Target, an archaeal adenylate kinase: MLITITGTPGTGKTHIAKKLKNFKYFDLNGFIKKNKLFYKYDKKDMTYDVDVKKIRSLNKRFSKYLDKEKNALLKRHYDKSIDLKTLQDLLKHSSGIIIDSHLSHYLKSDLCILVKSDIKNIKKRLEKRDYAEKKIQDNIQSEIFDICLEEAVREKNNIVILKN

Starting minibinder: MEEFRRAIRKRVRRLIELLIKFAKSGDERYEKEIDKVLREILELIEADEEYYDDYVREARRVFRENFPEIRSGSFIRLLSNYI

Structure prediction before any mutation:
């Protein structure tokens, strides 16, 4: 089963992904940086500009994990936000890979977990990282206006919303 | 509470105007104005913890209702392509 976990940086995606122990963890952001799959590095903001086409091209790497039967079963349970325990119960008999990035919703998957959090918690977590102020503010903007959700919907993902 | 909701609505509408102008021109001066308006919206949302969820909901509602380009996807690249 191929799972993506997305959400604004600072929502706790990585923490949640690692609690899904039946799934192999894959750090997509780390992979992009290590393999130089970005077209621009902004020194001022200390950010990497990523081409969505390059993200989509990575699907071949994960296509063996796709399971259309699991995808079909999980769609019937997608209509409101859930907690972590409910998500763990939903996935307790499944295995595969979980791909962690706030851009992972550009990958084709069987399930897209969208993590949401209160803006105050996101801001607090990002201030503990070594992010430039503009990067922190861009991420707060994305959460205020549900950008990850809108992108995930546009990419026709099978979405489950998890409030953390 | 109604005063803060009105202030949030006004600033979200200004944000949408700036986003459209920035998308058409690429002028980085609009980017600085966008950053300022976003700080103002965040300050208003965080003004009272009791109404936090209500203020976020108001901001999202106005944004979705008044920015048809979000549904087309053309502006999303302006907000989110960073790691």
């Amino acid at each position: 089963m191929l799972i993506t976990i997305t959400g604004t940086p600072g929502t706790g995606k990585t923490h949640i992904a690692k609690k899904l122990k039946n799934f192999k963890y894959f750090d997509l952001n780390g992979f992009i940086k290590k393999n130089k799959l970005f077209y621009k590095y902004d020194k001022k903001d200390m950010t990497y500009d990523v081409d969505v086409k390059k993200i989509r091209s990575l699907n071949k790497r994960f296509s063996k994990y796709l399971d259309k039967e699991k995808n079909a079963l999980l769609k019937r349970h997608y209509d409101k936000s859930i907690d972590l325990k409910t998500l763990q119960d939903l996935l307790k008999h499944s295995s595969g890979i979980i791909i962690d990035s706030h851009l992972s919703h550009y990958l084709k998957s069987d399930l897209c977990i969208l993590v949401k959090s209160d803006i105050k918690n996101i801001k607090k977590r990002l201030e503990k990282r070594d992010y430039a102020e503009k990067k922190i503010q861009d991420n707060i903007q994305s959460e205020i206006f549900d950008i990850c959700l809108e992108e995930a919907v546009r990419e026709k993902n099978n979405i489950v919303i998890l409030k953390n | 509470m109604e005063e803060f909701r009105r202030a949030i609505r006004k600033r979200v509408r200004r944000l949408i105007e700036l986003l459209i102008k920035f998308a058409k021109s690429g002028d980085e001066r609009y980017e600085k104005e966008i950053d300022k308006v976003l700080r103002e919206i965040l300050e208003l949302i965080e003004a009272d913890e009791e109404y936090y969820d209500d203020y976020v909901r108001e901001a999202r509602r106005v944004f979705r209702e008044n920015f048809p380009e979000i549904r087309s996807g053309s502006f999303i690249r302006l907000l989110s392509n960073y790691i």

The binder's helices lie across a hydrophobic patch formed by the target's Ile119, Ile140, Ile144, Phe145 and Ile147, bordered by charged residues such as Lys120, Asp146 and Glu150. The binder's tail runs beside the target's Thr47 to Val50. All structures and binding effects here are computed, not measured.

The starting design is the initial running best. Each mutant is built on the running best and compared with it.

## Mutant 1

The binder's Ile45, in helix 2, rests against the target's Ile144. What does I45F do?

Result: It is predicted to impair binding, and no reliable pose emerges. The rigid ring may be too bulky for this spot.

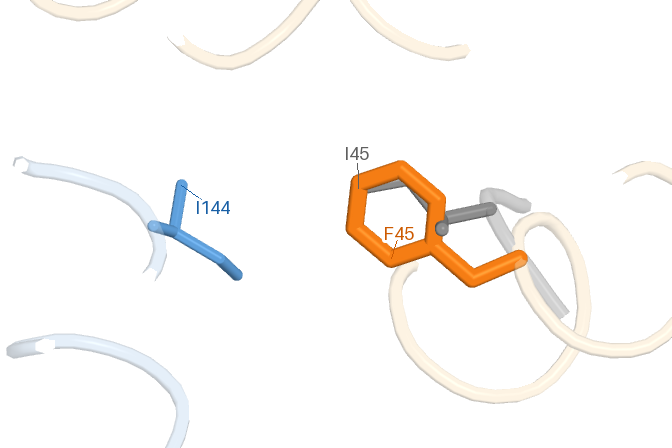
I45F near the target's Ile144, with the old side chain gray, the new one orange and target residues blue. Only one of the repeated predictions is pictured each time, with dashes for its possible hydrogen bonds; the text counts only contacts that most of the models share.

## Mutant 2

In helix 3, the binder's Phe63 meets the target's Phe145. How does F63N fare?

Result: Predicted binding is reduced, and the binder's placement becomes uncertain. A small polar amide probably cannot replace the contact between aromatic rings.

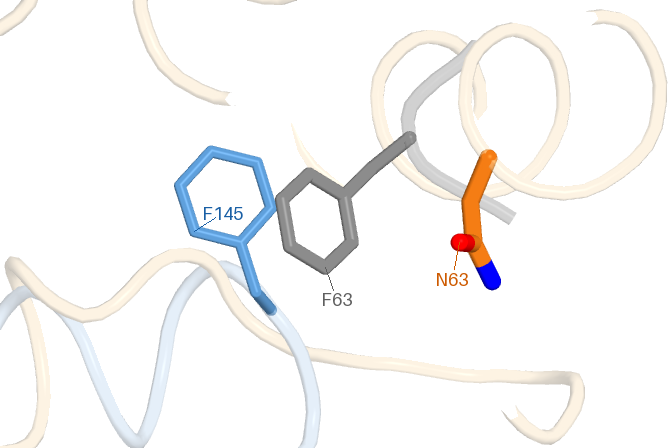
F63N, laid onto the earlier pose, near the target's Phe145.

## Mutant 3

Arg60, in binder helix 3, hydrogen-bonds to the backbone of the target's Glu143 and Ile144 and forms a salt bridge with Asp146, though it sits near the like-charged Lys116. What follows from R60Q?

Result: Predicted affinity is lower, with no dependable pose. Shorter and neutral, glutamine cannot form the salt bridge and may fall short of the backbone.

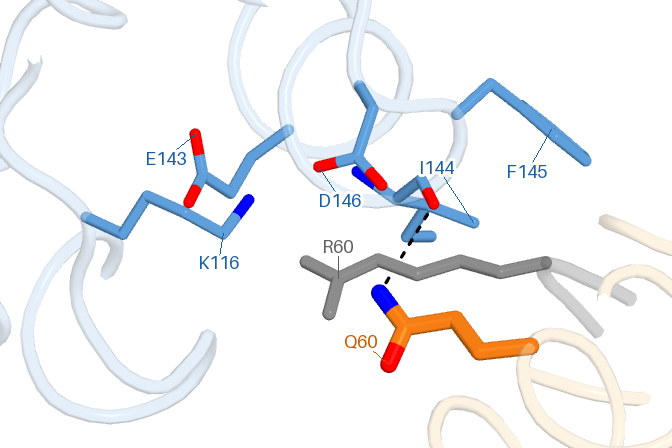
R60Q with the target's Lys116 and Glu143 to Asp146.

## Mutant 4

Ala59, in binder helix 3, grazes the target's Ile144 and Phe145. What is the effect of A59T?

Result: The mutant is expected to be a weaker binder and cannot be placed reliably. Branched threonine may crowd the patch or strain the helix.

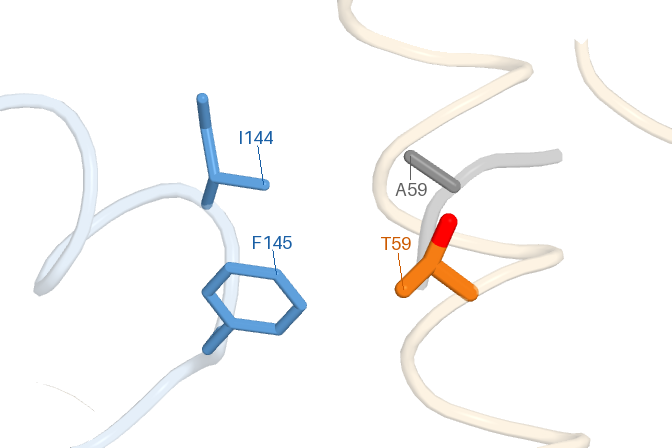
A59T beside the target's Ile144 and Phe145.

## Mutant 5

The binder's Leu38 (helix 2) touches the target's Gln141. Its Tyr52 (helix 3) lies against Asp118 and Ile119, hydrogen-bonding to the latter's backbone. How does L38Q/Y52N compare?

Result: The pair is predicted to diminish binding and leaves the pose unresolved. Both mutations remove nonpolar surface, and either could be responsible.

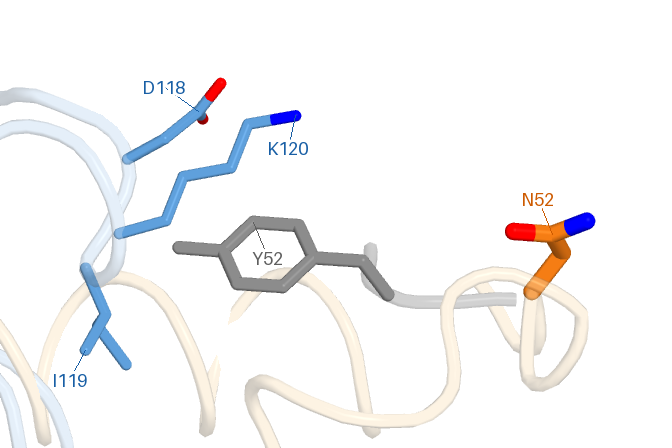
Y52N, laid onto the earlier pose, with the target's Asp118, Ile119 and Lys120.

## Mutant 6

The binder's Leu42 (helix 2) contacts the target's Ile140. In the tail, Tyr82 leans on the target's Thr47 and Asp49, and its backbone bonds to His102. What does L42T/Y82R do?

Result: Predicted binding is improved, making this the running best. Thr42 touches Ile144 instead. Arg82 keeps the His102 bond, hydrogen-bonds to Thr47 and forms salt bridges with the target's Asp42 and Asp49, while the binder's Ile83 loses a backbone bond to Lys135. A positive charge plausibly suits these aspartates, but the mutations' contributions cannot be separated.

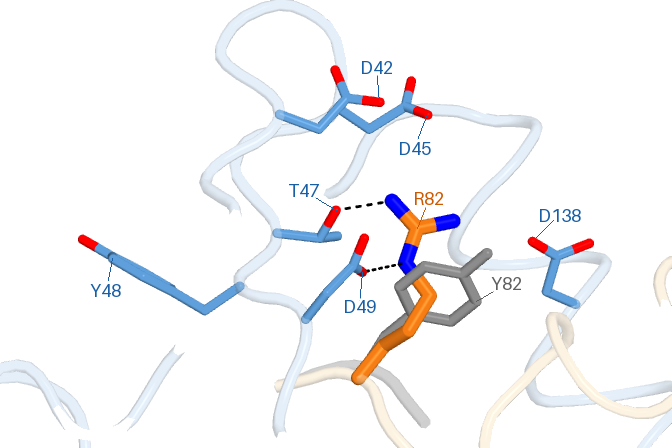
Y82R with the target's Asp42, Thr47, Asp49 and Asp138.

## Mutant 7

The binder's Ile45 now touches the target's Ile119 as well as Ile144. How does I45F fare here?

Result: It is predicted to impair binding severely, without a trustworthy pose. The space between these isoleucines again appears too tight for a ring.

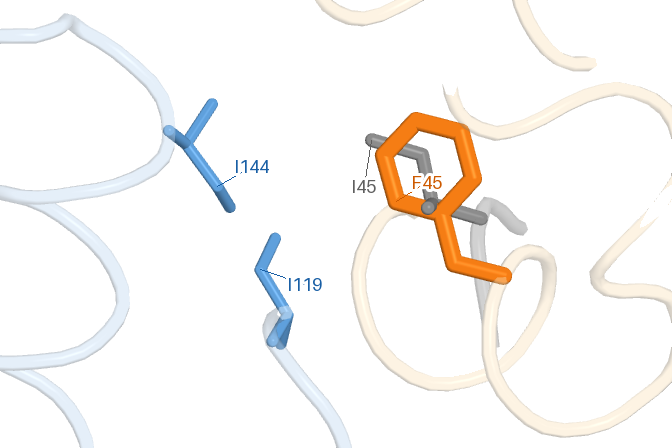
I45F with the target's Ile119 and Ile144.

## Mutant 8

Pro68, in a binder loop, has no persistent target contact. What comes of P68Q?

Result: Predicted binding is essentially unchanged, and the mutation is not kept. Gln68 only brushes the target's Arg154, probably too lightly to matter.

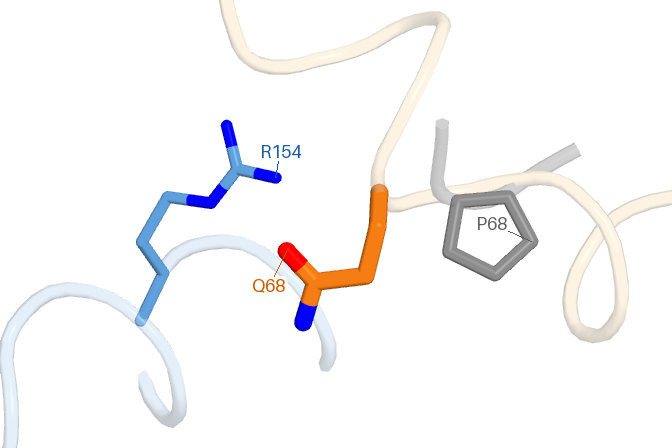
P68Q near the target's Arg154.

## Mutant 9

Ser74, in binder helix 4, also lacks a lasting target contact. What does S74L do?

Result: It is predicted to boost binding and joins the running best. Leu74 has no regular partner either, so contacts do not explain the gain. Leucine favors helices and may stabilize this one.

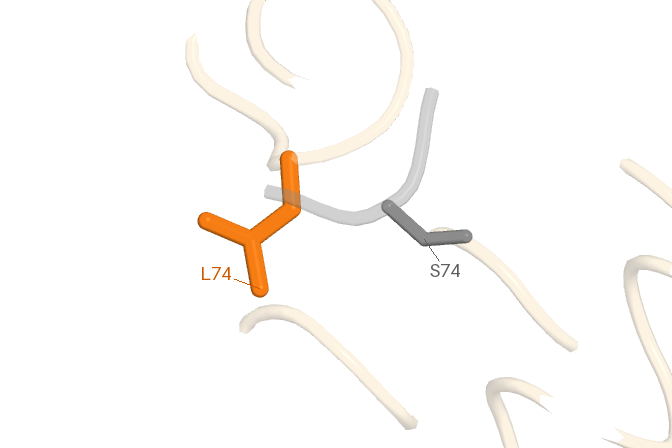
S74L, with the old binder laid onto the new pose and no target residue close enough to draw.

## Mutant 10

The binder's loop residue Phe67 lies against the target's Glu150. Arg82 now forms its salt bridge with the target's Asp138, near the like-charged Lys134, and still contacts Thr47 and His102. How does F67I/R82K compare?

Result: Predicted affinity is about the same, so the running best stands. Ile67 scarcely reaches Glu150. Lys82 contacts Thr47, Asp49 and His102, while the binder's Arg77 takes over the Asp138 salt bridge. Contacts also shuffle around the target's Ile147, and gains and losses may cancel.

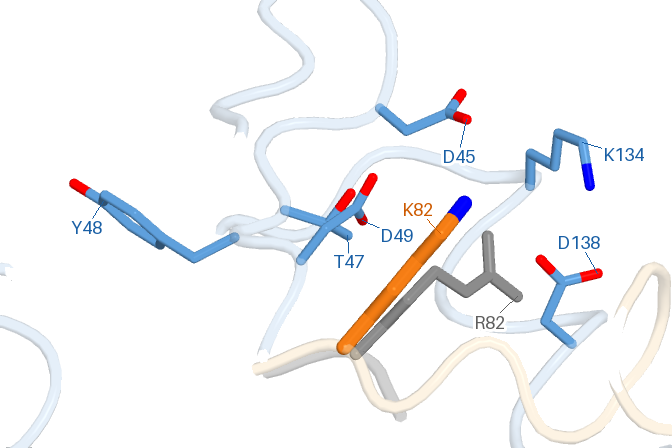
R82K with the target's Thr47, Asp49, Lys134 and Asp138.

## Mutant 11

Arg71, in a binder loop, lies against the target's Arg154 despite their like charges. What follows from R71K?

Result: Predicted binding is sharply reduced. Lys71 has no stable partner. The binder's Arg82 gains a salt bridge to Asp42, but its Phe63 leaves Ile147 and its Phe67 leaves Glu150. Arginine's flat guanidinium group can stack against another, a contact lysine probably cannot reproduce.

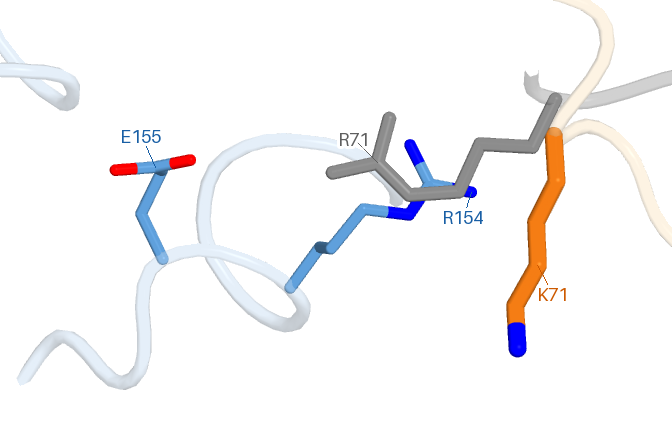
R71K with the target's Arg154 and Glu155.

## Mutant 12

The binder's Arg82 contacts the target's Thr47 and His102 and pairs with Asp138. What is the effect of R82V?

Result: The mutation is predicted to diminish binding. Val82 retains Thr47 and the backbone bond to His102 but has no salt bridge, and the binder's Phe63 loses Ile147. Together with the arginine and lysine mutants, this suggests that the position prefers a long, positive side chain.

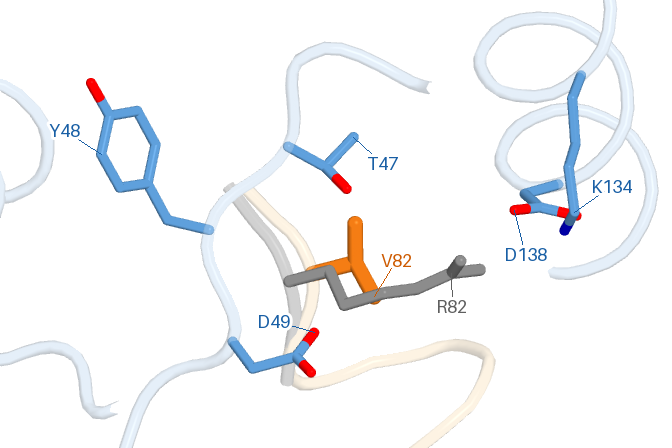
R82V with the target's Thr47, Asp49, Lys134 and Asp138.

## Mutant 13

Glu49, in the loop after binder helix 2, forms a salt bridge with the target's Lys120. How does E49R fare?

Result: Predicted affinity is far lower, and no credible pose is found. Reversing the charge likely turns attraction into repulsion.

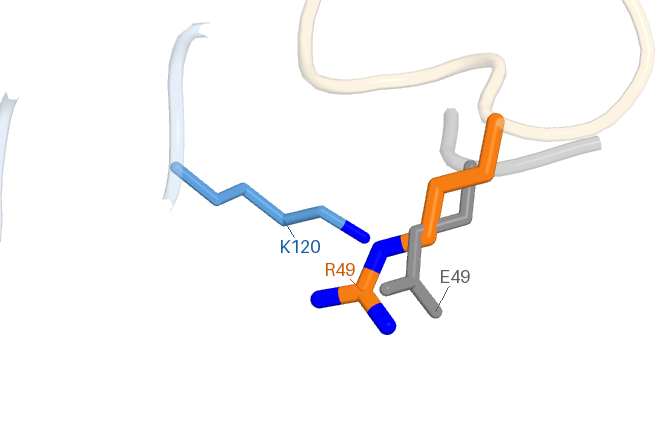
E49R beside the target's Lys120.

## Mutant 14

The binder's Glu46 (helix 2) forms a salt bridge with the target's Lys123, and its tail residue Asn81 bonds backbone to backbone with Val50. What does E46D/N81H do?

Result: This is expected to be a much weaker binder. Both interactions survive, and His81 adds contact with the target's Val52 and a hydrogen bond to Tyr106. However, the binder's Val12 and Ile41 lose Phe145, and its Thr42 loses Ile144. Looser hydrophobic packing may outweigh the additions, though neither mutation can be singled out.

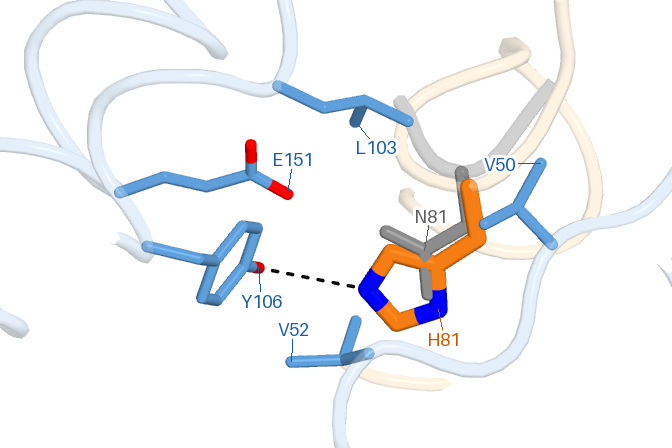
N81H with the target's Val50, Val52 and Tyr106.

## Mutant 15

The binder's Phe63 currently touches the target's Phe145 and Ile147. What comes of F63H?

Result: Predicted binding is reduced. His63 keeps both neighbors, reaches Glu150 and hydrogen-bonds to the Phe145 backbone. But the pose shifts: the binder's Tyr55 meets Gln141, while its Val12, Leu38 and Ile41 leave Phe145. A polar ring seems to unsettle this hydrophobic cluster.

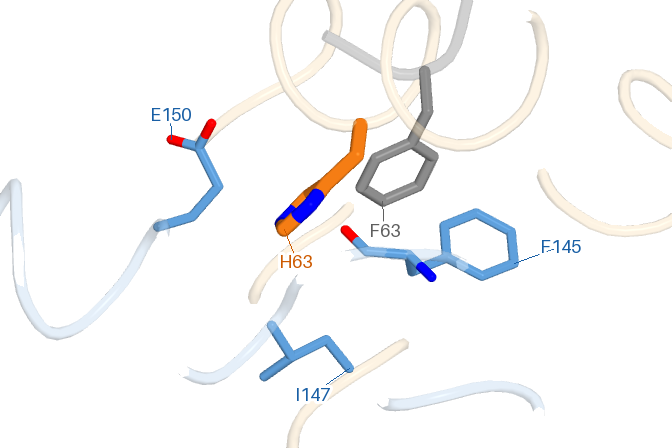
F63H with the target's Phe145, Ile147 and Glu150.

## Mutant 16

The binder's Glu46 pairs with the target's Lys123. How does E46F compare?

Result: It is predicted to improve binding and is carried forward. Phe46 lies against the target's Ile119 and Lys123, and the binder's Val56 also reaches Ile119. Its Tyr52 switches its hydrogen bond from Ile119 to Asp118. Covering nonpolar surface apparently outweighs losing the Lys123 salt bridge and the one between the binder's Arg60 and Asp146.

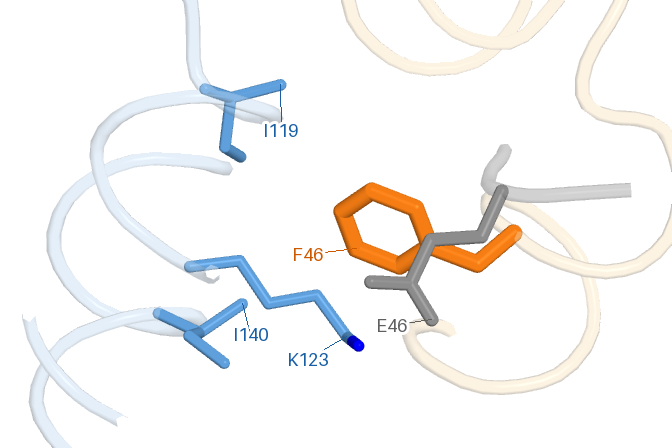
E46F with the target's Ile119, Lys123 and Ile140.

## Mutant 17

With Phe46 in place, the binder's Phe63 still rests on the target's Phe145. What does F63N do now?

Result: Predicted affinity is much lower. Asn63 hydrogen-bonds to the target's Glu150 and the Phe145 backbone, but the binder shifts and its Val12 and Leu38 lose Phe145. As with histidine, polar bonds appear to be a poor substitute for hydrophobic packing here.

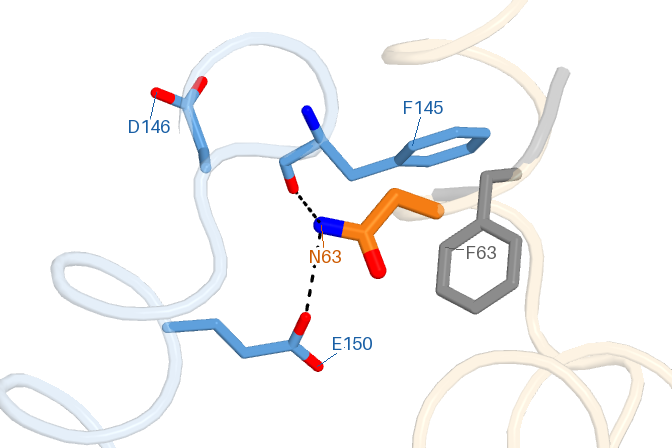
F63N with the target's Phe145, Asp146 and Glu150.

## Mutant 18

Ile76, in binder helix 4, contacts the target's Ile147 and Glu151. What follows from I76V?

Result: The mutation is predicted to boost binding and is kept. Val76 retains both partners, and the binder's Leu79 gains contact with Ile147. The smaller side chain may let the helix sit closer.

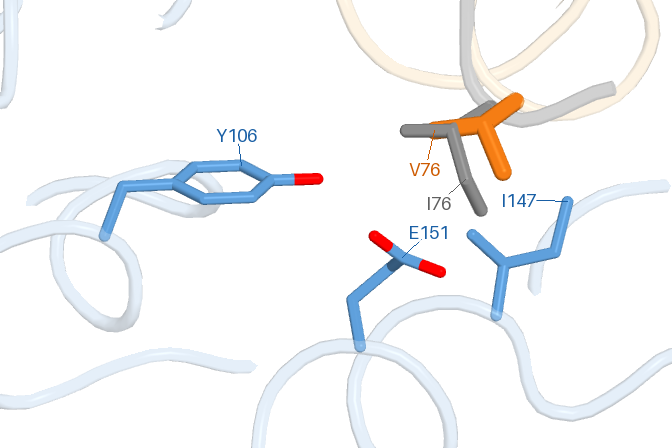
I76V with the target's Tyr106, Ile147 and Glu151.

## The final design

The best design overall carries L42T/E46F/S74L/I76V/Y82R. Its modelled interface is confident, and it is expected to be a much stronger binder than the starting design.

Final sequence: MEEFRRAIRKRVRRLIELLIKFAKSGDERYEKEIDKVLREITELIFADEEYYDDYVREARRVFRENFPEIRSGLFVRLLSNRI

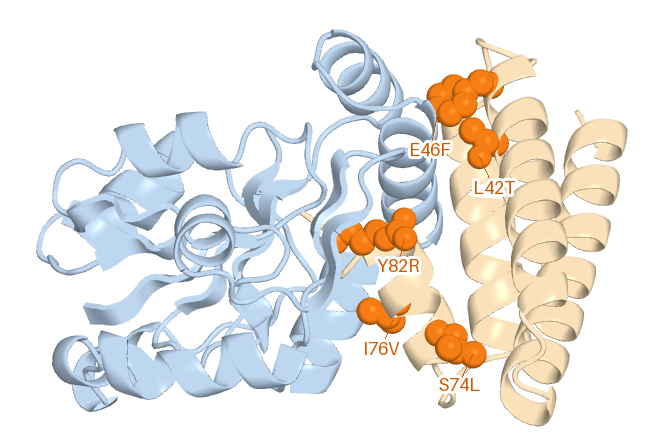
The final complex, with the target pale blue, the binder pale orange and side chains that differ from the start shown as orange spheres.

## What this target wants

The predictions favor close hydrophobic cover of the target's Phe145, supplied by the binder's Phe63 together with Val12, Leu15, Leu38, Ile41 and Phe75. Size preferences are local: phenylalanine at binder position 46 beside the target's Ile119, isoleucine at 45 against Ile144, alanine at 59, and valine at 76 against Ile147. Leucine at 74 seems to help indirectly.

Around this patch, they favor the binder's Glu49 opposite the target's Lys120, Arg60 at the backbone of Glu143 and Ile144, and Arg71 beside Arg154 and Glu150. The tail bonds to the target's backbone at Tyr48 and Val50, and a positive residue at binder position 82 suits the nearby aspartates.

They disfavor polar replacements at 63, added bulk at 45 or 59, charge reversal at 49, glutamine at 60, lysine at 71, valine at 82, and small amides at 38 and 52 together. Mutants that gain hydrogen bonds while uncovering the target's Phe145 are predicted to bind more weakly.